# Side-chain requirements of a nanobody directed at the DTX4 WWE domain

The target was a WWE domain from the mouse E3 ubiquitin-protein ligase DTX4. Its binding site lay mainly across β-strands and their adjoining loops, where nonpolar side chains sat among charged and amide groups. All structures and effects described here were predicted, and none rested on a binding measurement.

Target sequence: NYYDPSSAPGKGVVWEWENDNGSWTPYDMEVGITIQYAYEKQHPWIDLTSIGFSYIIDFSTMGQINRQTQRQRRVRR

Starting nanobody: EVQVVESGGGLVQPGGSLRLSCAASGFTIGGPRNALGWYRQAPGNQHERVAIIFGSGLTAYPDSVKGRFTISRDNAKNTGYLQMNSLKSEDTAVYYCAAEKNGDTFEEYWGQGTQVTVSS

Predicted complex (target, then binder):
Amino acid sequence: NYYDPSSAPGKGVVWEWENDNGSWTPYDMEVGITIQYAYEKQHPWIDLTSIGFSYIIDFSTMGQINRQTQRQRRVRR
Amino acid sequence: EVQVVESGGGLVQPGGSLRLSCAASGFTIGGPRNALGWYRQAPGNQHERVAIIFGSGLTAYPDSVKGRFTISRDNAKNTGYLQMNSLKSEDTAVYYCAAEKNGDTFEEYWGQGTQVTVSS
């Protein structure tokens, strides 16, 4: 599941999610790159199941939705 | 060929309620990597998504309608619904449903729209 380190996250764009303490946790590099790719393509959302994660990232609300628990968390770029 | 058809629009007073329907064919709204979204466009504005329901049943709303609008679906009828409560004049718009699929490419299929007018 390795991704090219020269892609957008290596150029200063980091996707993060809001943890339970109100702090921001970066996504793993592969996940962040996948999210950034969908964002640049102007897709309104992406289902990360294709890379093994049970989350949907919804760019319209800037949210991460856990597909199993339905827990929603804020995301930022 | 995917088709979606909206219905249920009309004229309603502020504070009123309206329920929109979106009948889909050629697209299973409960399917994996599928979603059904409701969008609106007022004159002079861009499209704004007001609700989405994913194949899993998960939903999301923008703050402008959260608590007032509820998206739902009936998988047996392959039909989605948008319940709009506590309507305001700023909700006046043409409402569209869109079938959305996150496959190898992102695909979207739009209906013709249904007018909702909120006026005293």

Numbering ran sequentially along each chain, without an antibody scheme. Initially, binder Ala35, Ile52, Phe54, Glu100, Asn102 and Phe106 surrounded target Trp45, while framework Arg49 formed a salt bridge with target Asp58. Each candidate was compared with the best design up to that point, termed the parent sequence.

## The binder loops around target Trp45

The first candidate combined Asn102 to Phe with Phe106 to Tyr, both in CDR3, and was predicted to bind worse. Asn102 had hydrogen-bonded to the backbone of target Asp47, which phenylalanine's side chain cannot do, but the new complex was too uncertain to interpret.

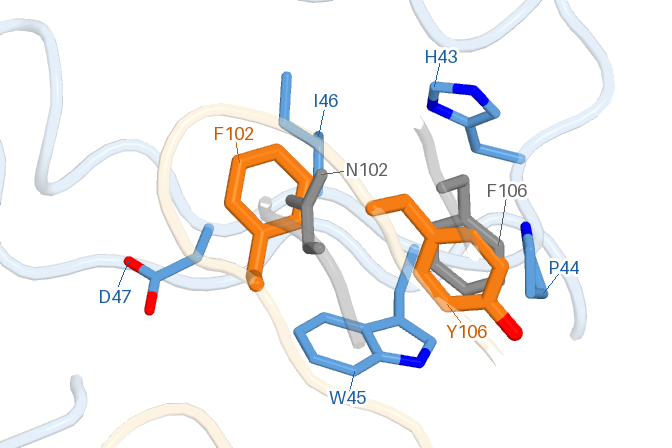
Asn102 to Phe and Phe106 to Tyr near target His43 through Asp47, with old side chains gray, new ones orange and target residues blue. Each close-up shows one of several predicted models, with close polar atoms joined by dashes; the text goes by what most predictions agree on, which may be fewer bonds.

With Ser56 to Phe and Leu58 to Phe in CDR2, alongside Phe106 to Tyr, predicted affinity fell sharply. Leu58 had rested against target Ile65, Arg67 and Gln70. No reliable binding arrangement emerged, and the loss could not be assigned to one mutation.

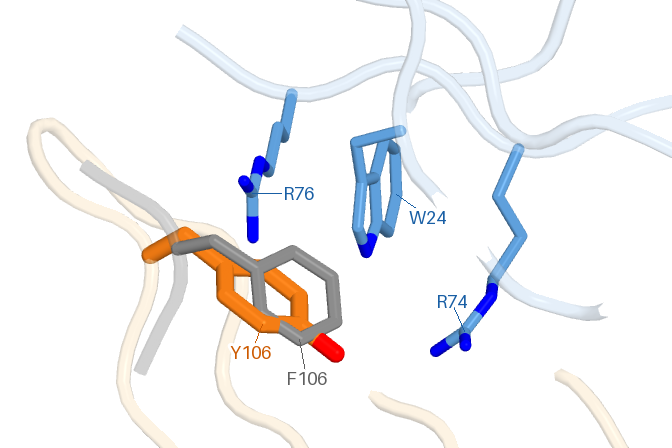
Phe106 to Tyr near target Trp24, Arg74 and Arg76, with the parent superimposed on the new pose.

Asn34 to Ala in CDR1 with Phe54 to Tyr in CDR2 was expected to give a much weaker binder. Phe54 had covered target Trp45 and Ile56, a nonpolar surface where a hydroxyl might be costly to bury, although the variant could not be placed with confidence.

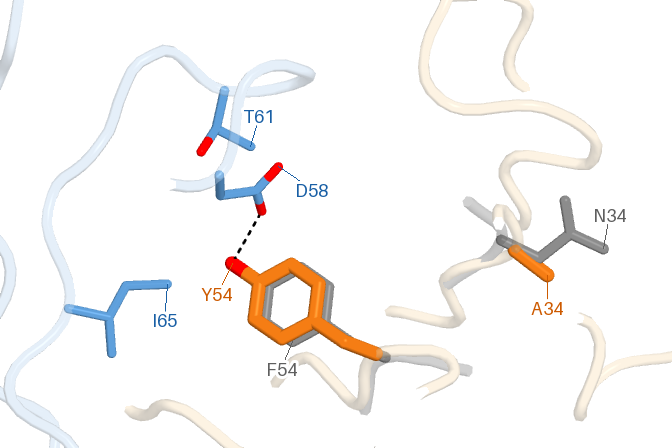
Phe54 to Tyr and Asn34 to Ala near target Asp58, Thr61 and Ile65, with the parent superimposed on the new pose.

Asp104 to Glu in CDR3 left predicted affinity essentially unchanged. Neither acid made a lasting contact with the target, so the extra length probably mattered little.

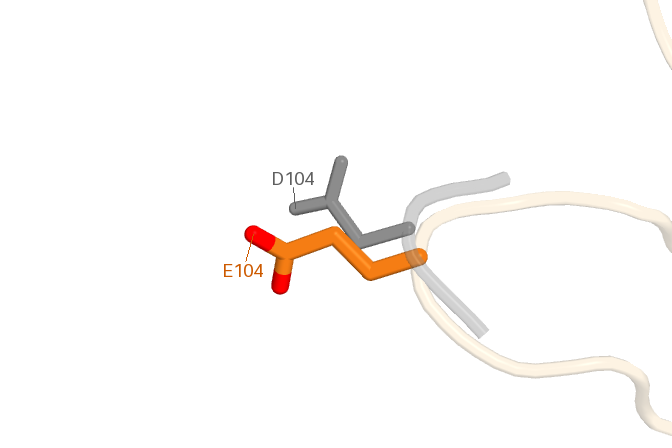
Asp104 to Glu, with no target residue near enough to draw.

A candidate carrying only Asn102 to Tyr was predicted to bind about as well as the parent sequence. The ring kept contact with target Trp45 and Ile46 and exchanged the Asp47 backbone hydrogen bond for one to His43. Binder Arg33 gained a salt bridge with Asp47, which may have helped balance the exchange.

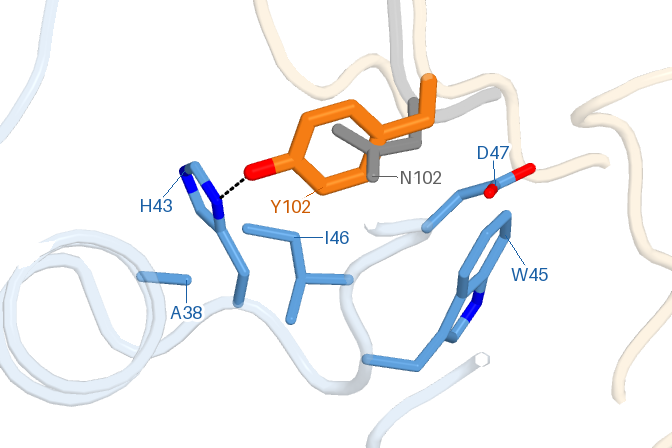
Asn102 to Tyr beside target His43, Trp45, Ile46 and Asp47.

Together, Asn34 to Ala, Lys101 to Phe in CDR3 and Phe106 to Tyr had little effect on predicted affinity. Position 34 still only grazed target Trp45, and position 101 made no steady contact. Tyr106 lost its packing against Trp45, perhaps offset by a new hydrogen bond from binder Asn102 to target His43.

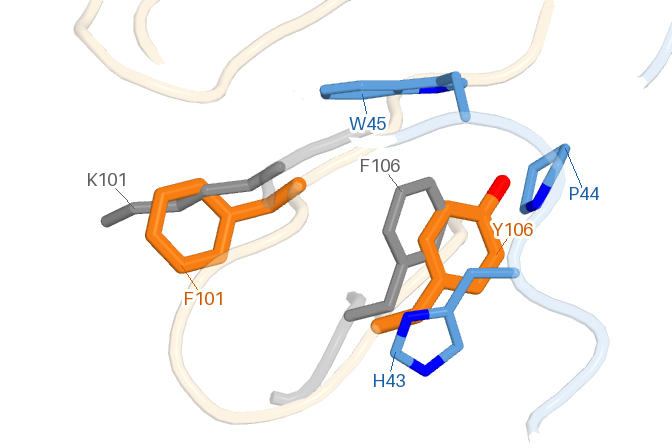
Phe106 to Tyr and Lys101 to Phe with target His43, Pro44 and Trp45.

Alone, Phe106 to Tyr was expected to reduce affinity. Phenylalanine had lain against target His43, Pro44 and Trp45, whereas tyrosine retained only the first two. The hydroxyl plausibly displaced the ring from the tryptophan, this time without sufficient compensation.

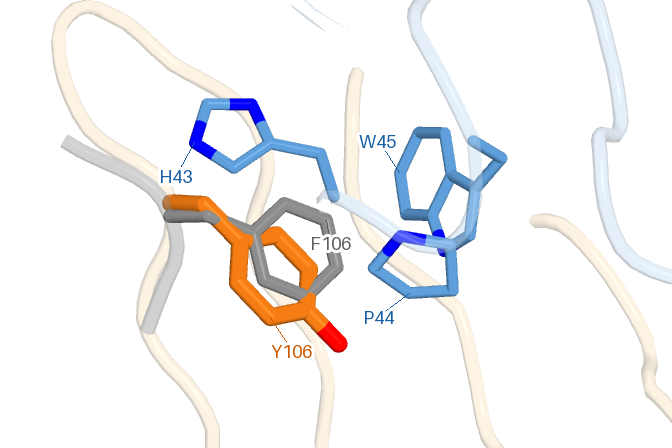
Phe106 to Tyr beside target His43, Pro44 and Trp45.

Predicted affinity fell when Phe54 to Met was paired with Phe106 to Leu. The nanobody adopted a different orientation, with Met54 against target Arg74 and Leu106 against Trp24 and Arg76. The two aromatic rings may jointly have anchored it over Trp45.

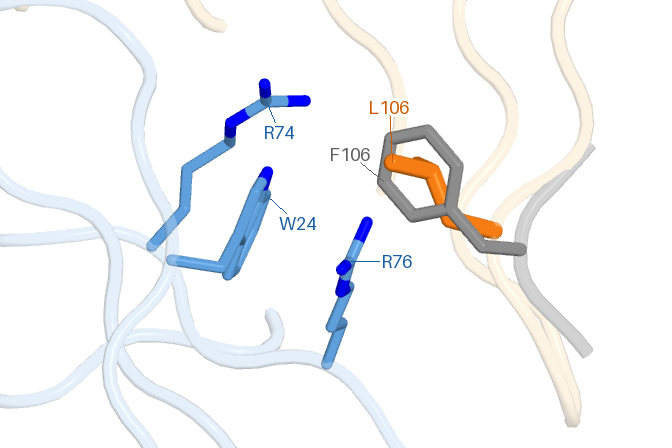
Phe106 to Leu near target Trp24, Arg74 and Arg76, with the parent superimposed on the new pose.

Ala35 to Val in CDR1, with Phe54 to Met and Thr59 to Lys in CDR2, produced a candidate predicted to bind far worse. Ala35 and Phe54 had both touched target Trp45, and Thr59 had bonded through its backbone to Gln72. Crowding by valine or loss of the ring could have contributed, but no dependable structure was available to distinguish them.

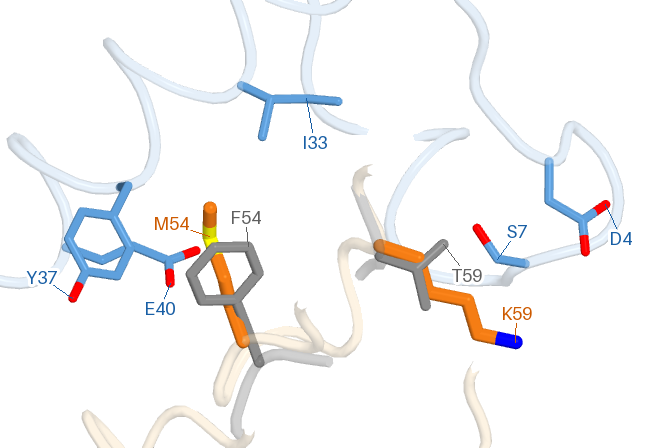
Phe54 to Met and Thr59 to Lys near target Ile33, Tyr37 and Glu40, with the parent superimposed on the new pose.

## The target's Asp58 and Ile65 surface and the CDR3 contact

The combination of Asn34 to Val, Leu58 to Tyr and Asn102 to Glu was expected to leave affinity about level. Tyr58 kept target Ile65 and Gln70, gave up Arg67 and hydrogen-bonded to Gln72. Glu102 lacked the bond to the Asp47 backbone, and binder Ile52 and Glu100 no longer packed against Trp45, so gains and losses may have cancelled.

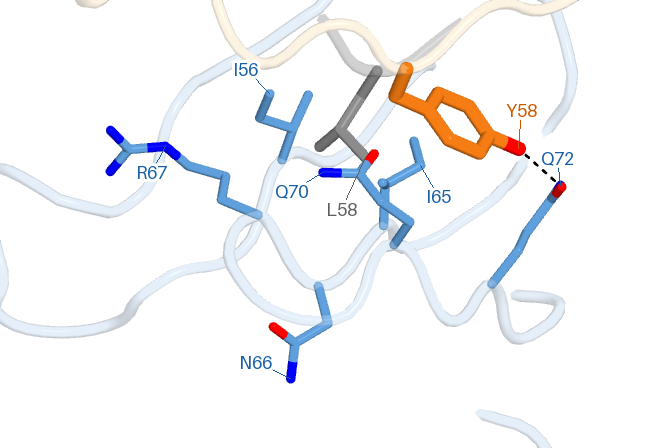
Leu58 to Tyr among target Ile65, Arg67, Gln70 and Gln72.

With Ala60 to Ser in CDR2 and Asn102 to Met, predicted affinity rose sharply. Alanine had merely brushed target Asp58, whereas the serine hydroxyl hydrogen-bonded to it. Methionine traded the backbone bond for packing along target Trp45, Ile46 and Asp47, and binder Arg33 also settled against Asp47. Neither mutation was tested alone here, and both entered the parent sequence.

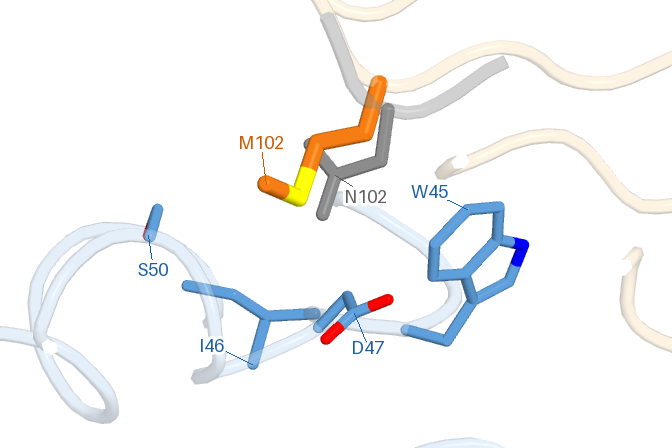
Asn102 to Met beside target Trp45, Ile46, Asp47 and Ser50.

Adding Ser56 to Phe and Leu58 to Tyr made no appreciable difference to predicted affinity. Serine had scarcely reached target Arg67, while Phe56 spread across Ile56, Ile65, Arg67 and Gln70, and Tyr58 bonded to Gln72. However, the nanobody shifted and lost the hydrogen bonds from its Thr59 and Ser60, possibly negating the added packing.

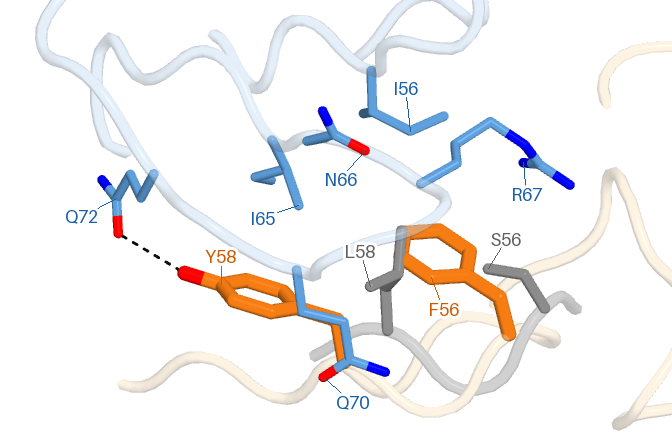
Ser56 to Phe and Leu58 to Tyr with target Ile56, Ile65, Arg67, Gln70 and Gln72.

Asn34 to Val together with Ser56 to Phe and Leu58 to Tyr was expected to enhance affinity, and this candidate became the parent sequence. The rings made much the same contacts as in the preceding candidate, and the same hydrogen bonds were lost. That comparison implicated Val34, but it only skimmed target Trp45, so the contacts did not explain the benefit.

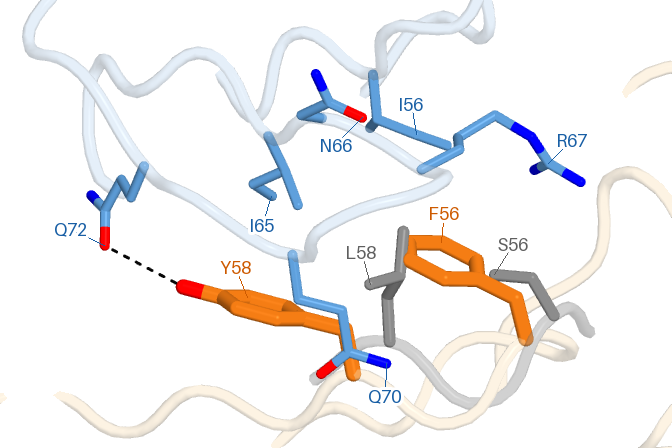
Ser56 to Phe and Leu58 to Tyr facing target Ile56, Ile65, Arg67, Gln70 and Gln72.

The candidate bearing Met102 to His and Phe106 to Leu was predicted to bind worse. His102 added hydrogen bonds to target Tyr2 and the Asp47 backbone, and Leu106 kept the partners of phenylalanine, although binder Tyr58 lost its bond to Gln72. Leucine may have covered Trp45 less effectively than a flat ring, but the mutations were not separated.

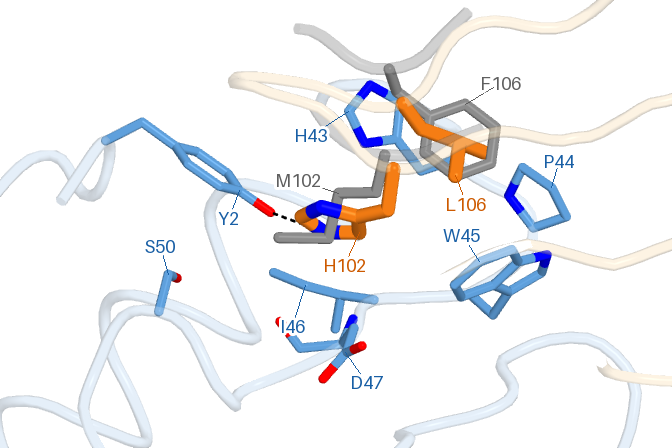
Met102 to His and Phe106 to Leu with target Tyr2 and His43 through Asp47.

Gly57 to His in CDR2 was expected to reduce affinity greatly. Glycine had made only a glancing contact with target Gln70, whereas histidine met Ile51 in a different binding orientation. The loop probably depended on glycine's small size or backbone freedom.

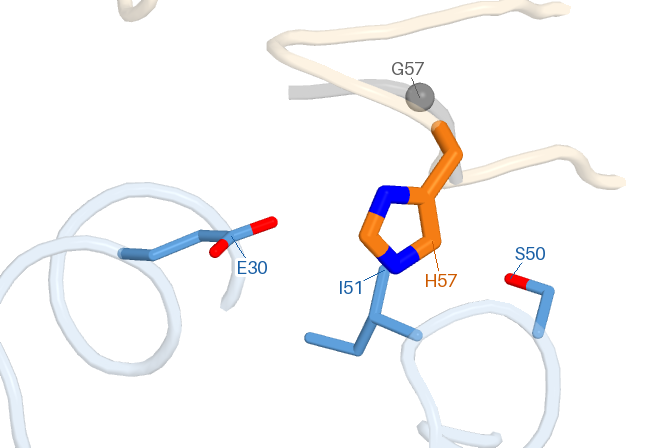
Gly57 to His near target Glu30, Ser50 and Ile51, with the parent superimposed on the new pose.

## Target Asp47 and the adjoining helix

On reverting Met102 to Asn, predicted affinity rose slightly, and the mutation was carried forward. Asparagine preserved the packing on target Trp45, Ile46 and Asp47, and its amide restored the backbone hydrogen bond. Binder Arg33 also gained a salt bridge with Asp47 and a bond to its backbone. This hinted that Ser60 had driven the earlier large gain, though the background had since changed.

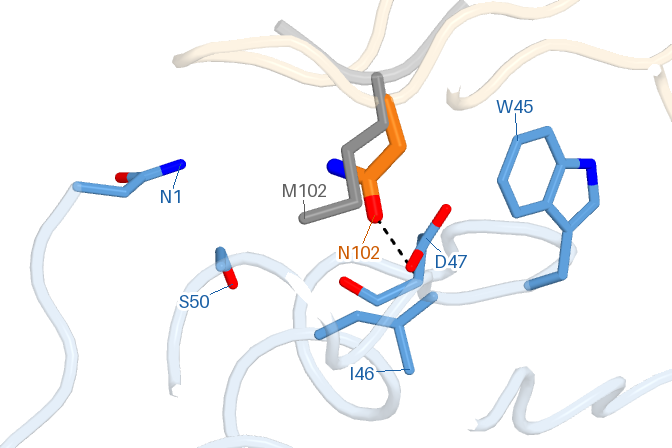
Met102 to Asn beside target Trp45, Ile46, Asp47 and Ser50.

A weaker binder was expected from Arg33 to Asn in CDR1 combined with Asn102 to Glu and Asp104 to Glu. Arginine had engaged target Asp47, Thr49 and Ser50, while the shorter, neutral asparagine hardly reached the surface. Glu102 retained only Trp45 and may have been repelled by Asp47 once the positive charge was gone. New backbone bonds to target Asn1 and Tyr2 apparently did not compensate.

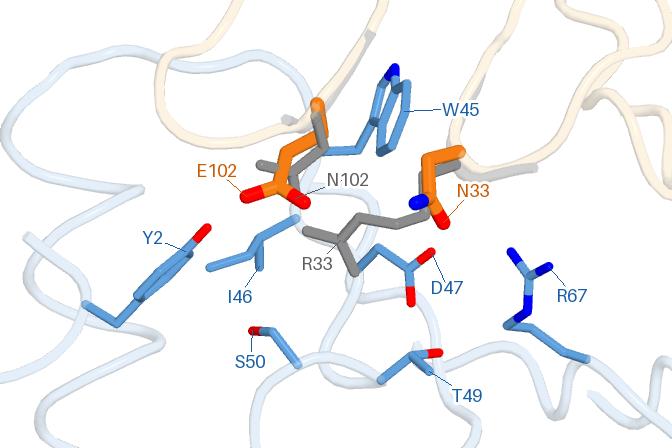
Arg33 to Asn and Asn102 to Glu with target Trp45, Asp47, Thr49 and Ser50.

Arg33 to Asn with Tyr58 to Phe gave a candidate predicted to bind far worse. Phe58 still lay against target Ile65 and Gln70 and also reached Gln72, whereas Asn33 again forfeited the salt bridge and hydrogen bonds. Loss of arginine was the likelier cause, although it was never tested alone.

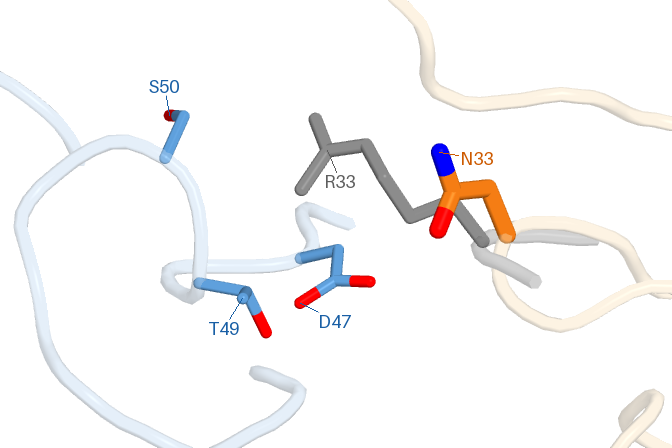
Arg33 to Asn beside target Asp47, Thr49 and Ser50.

## The interface as a whole

The best design carried Asn34 to Val, Ser56 to Phe, Leu58 to Tyr and Ala60 to Ser. It was predicted to bind far better than the starting nanobody, with a confidently modelled interface.

Final nanobody: EVQVVESGGGLVQPGGSLRLSCAASGFTIGGPRVALGWYRQAPGNQHERVAIIFGFGYTSYPDSVKGRFTISRDNAKNTGYLQMNSLKSEDTAVYYCAAEKNGDTFEEYWGQGTQVTVSS

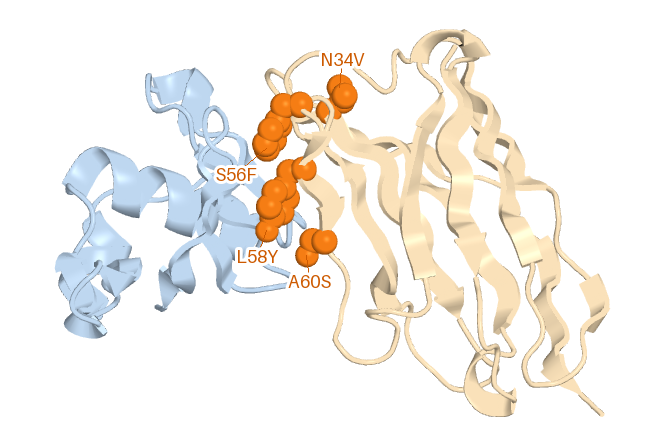
The final complex, with the target pale blue, the binder pale orange and side chains differing from the start as orange spheres.

The predictions favored a binder that enclosed target Trp45 with phenylalanines at 54 and 106, a small Ala35 and a hydrogen-bonding Glu100. Binder Arg33 and Arg49 paired with target Asp47 and Asp58, respectively. Aromatic residues at binder positions 56 and 58 covered the Ile65 surface, but improved predicted affinity only alongside Val34. Ser60 accompanied the largest gain, although its hydrogen bond did not persist. Position 102 tolerated several side chains, with asparagine slightly preferred to methionine.

The predictions argued against tyrosine at 106 and histidine in place of Gly57. Every candidate that replaced Phe54 or Arg33 was also expected to be a weaker binder, although each carried other mutations as well.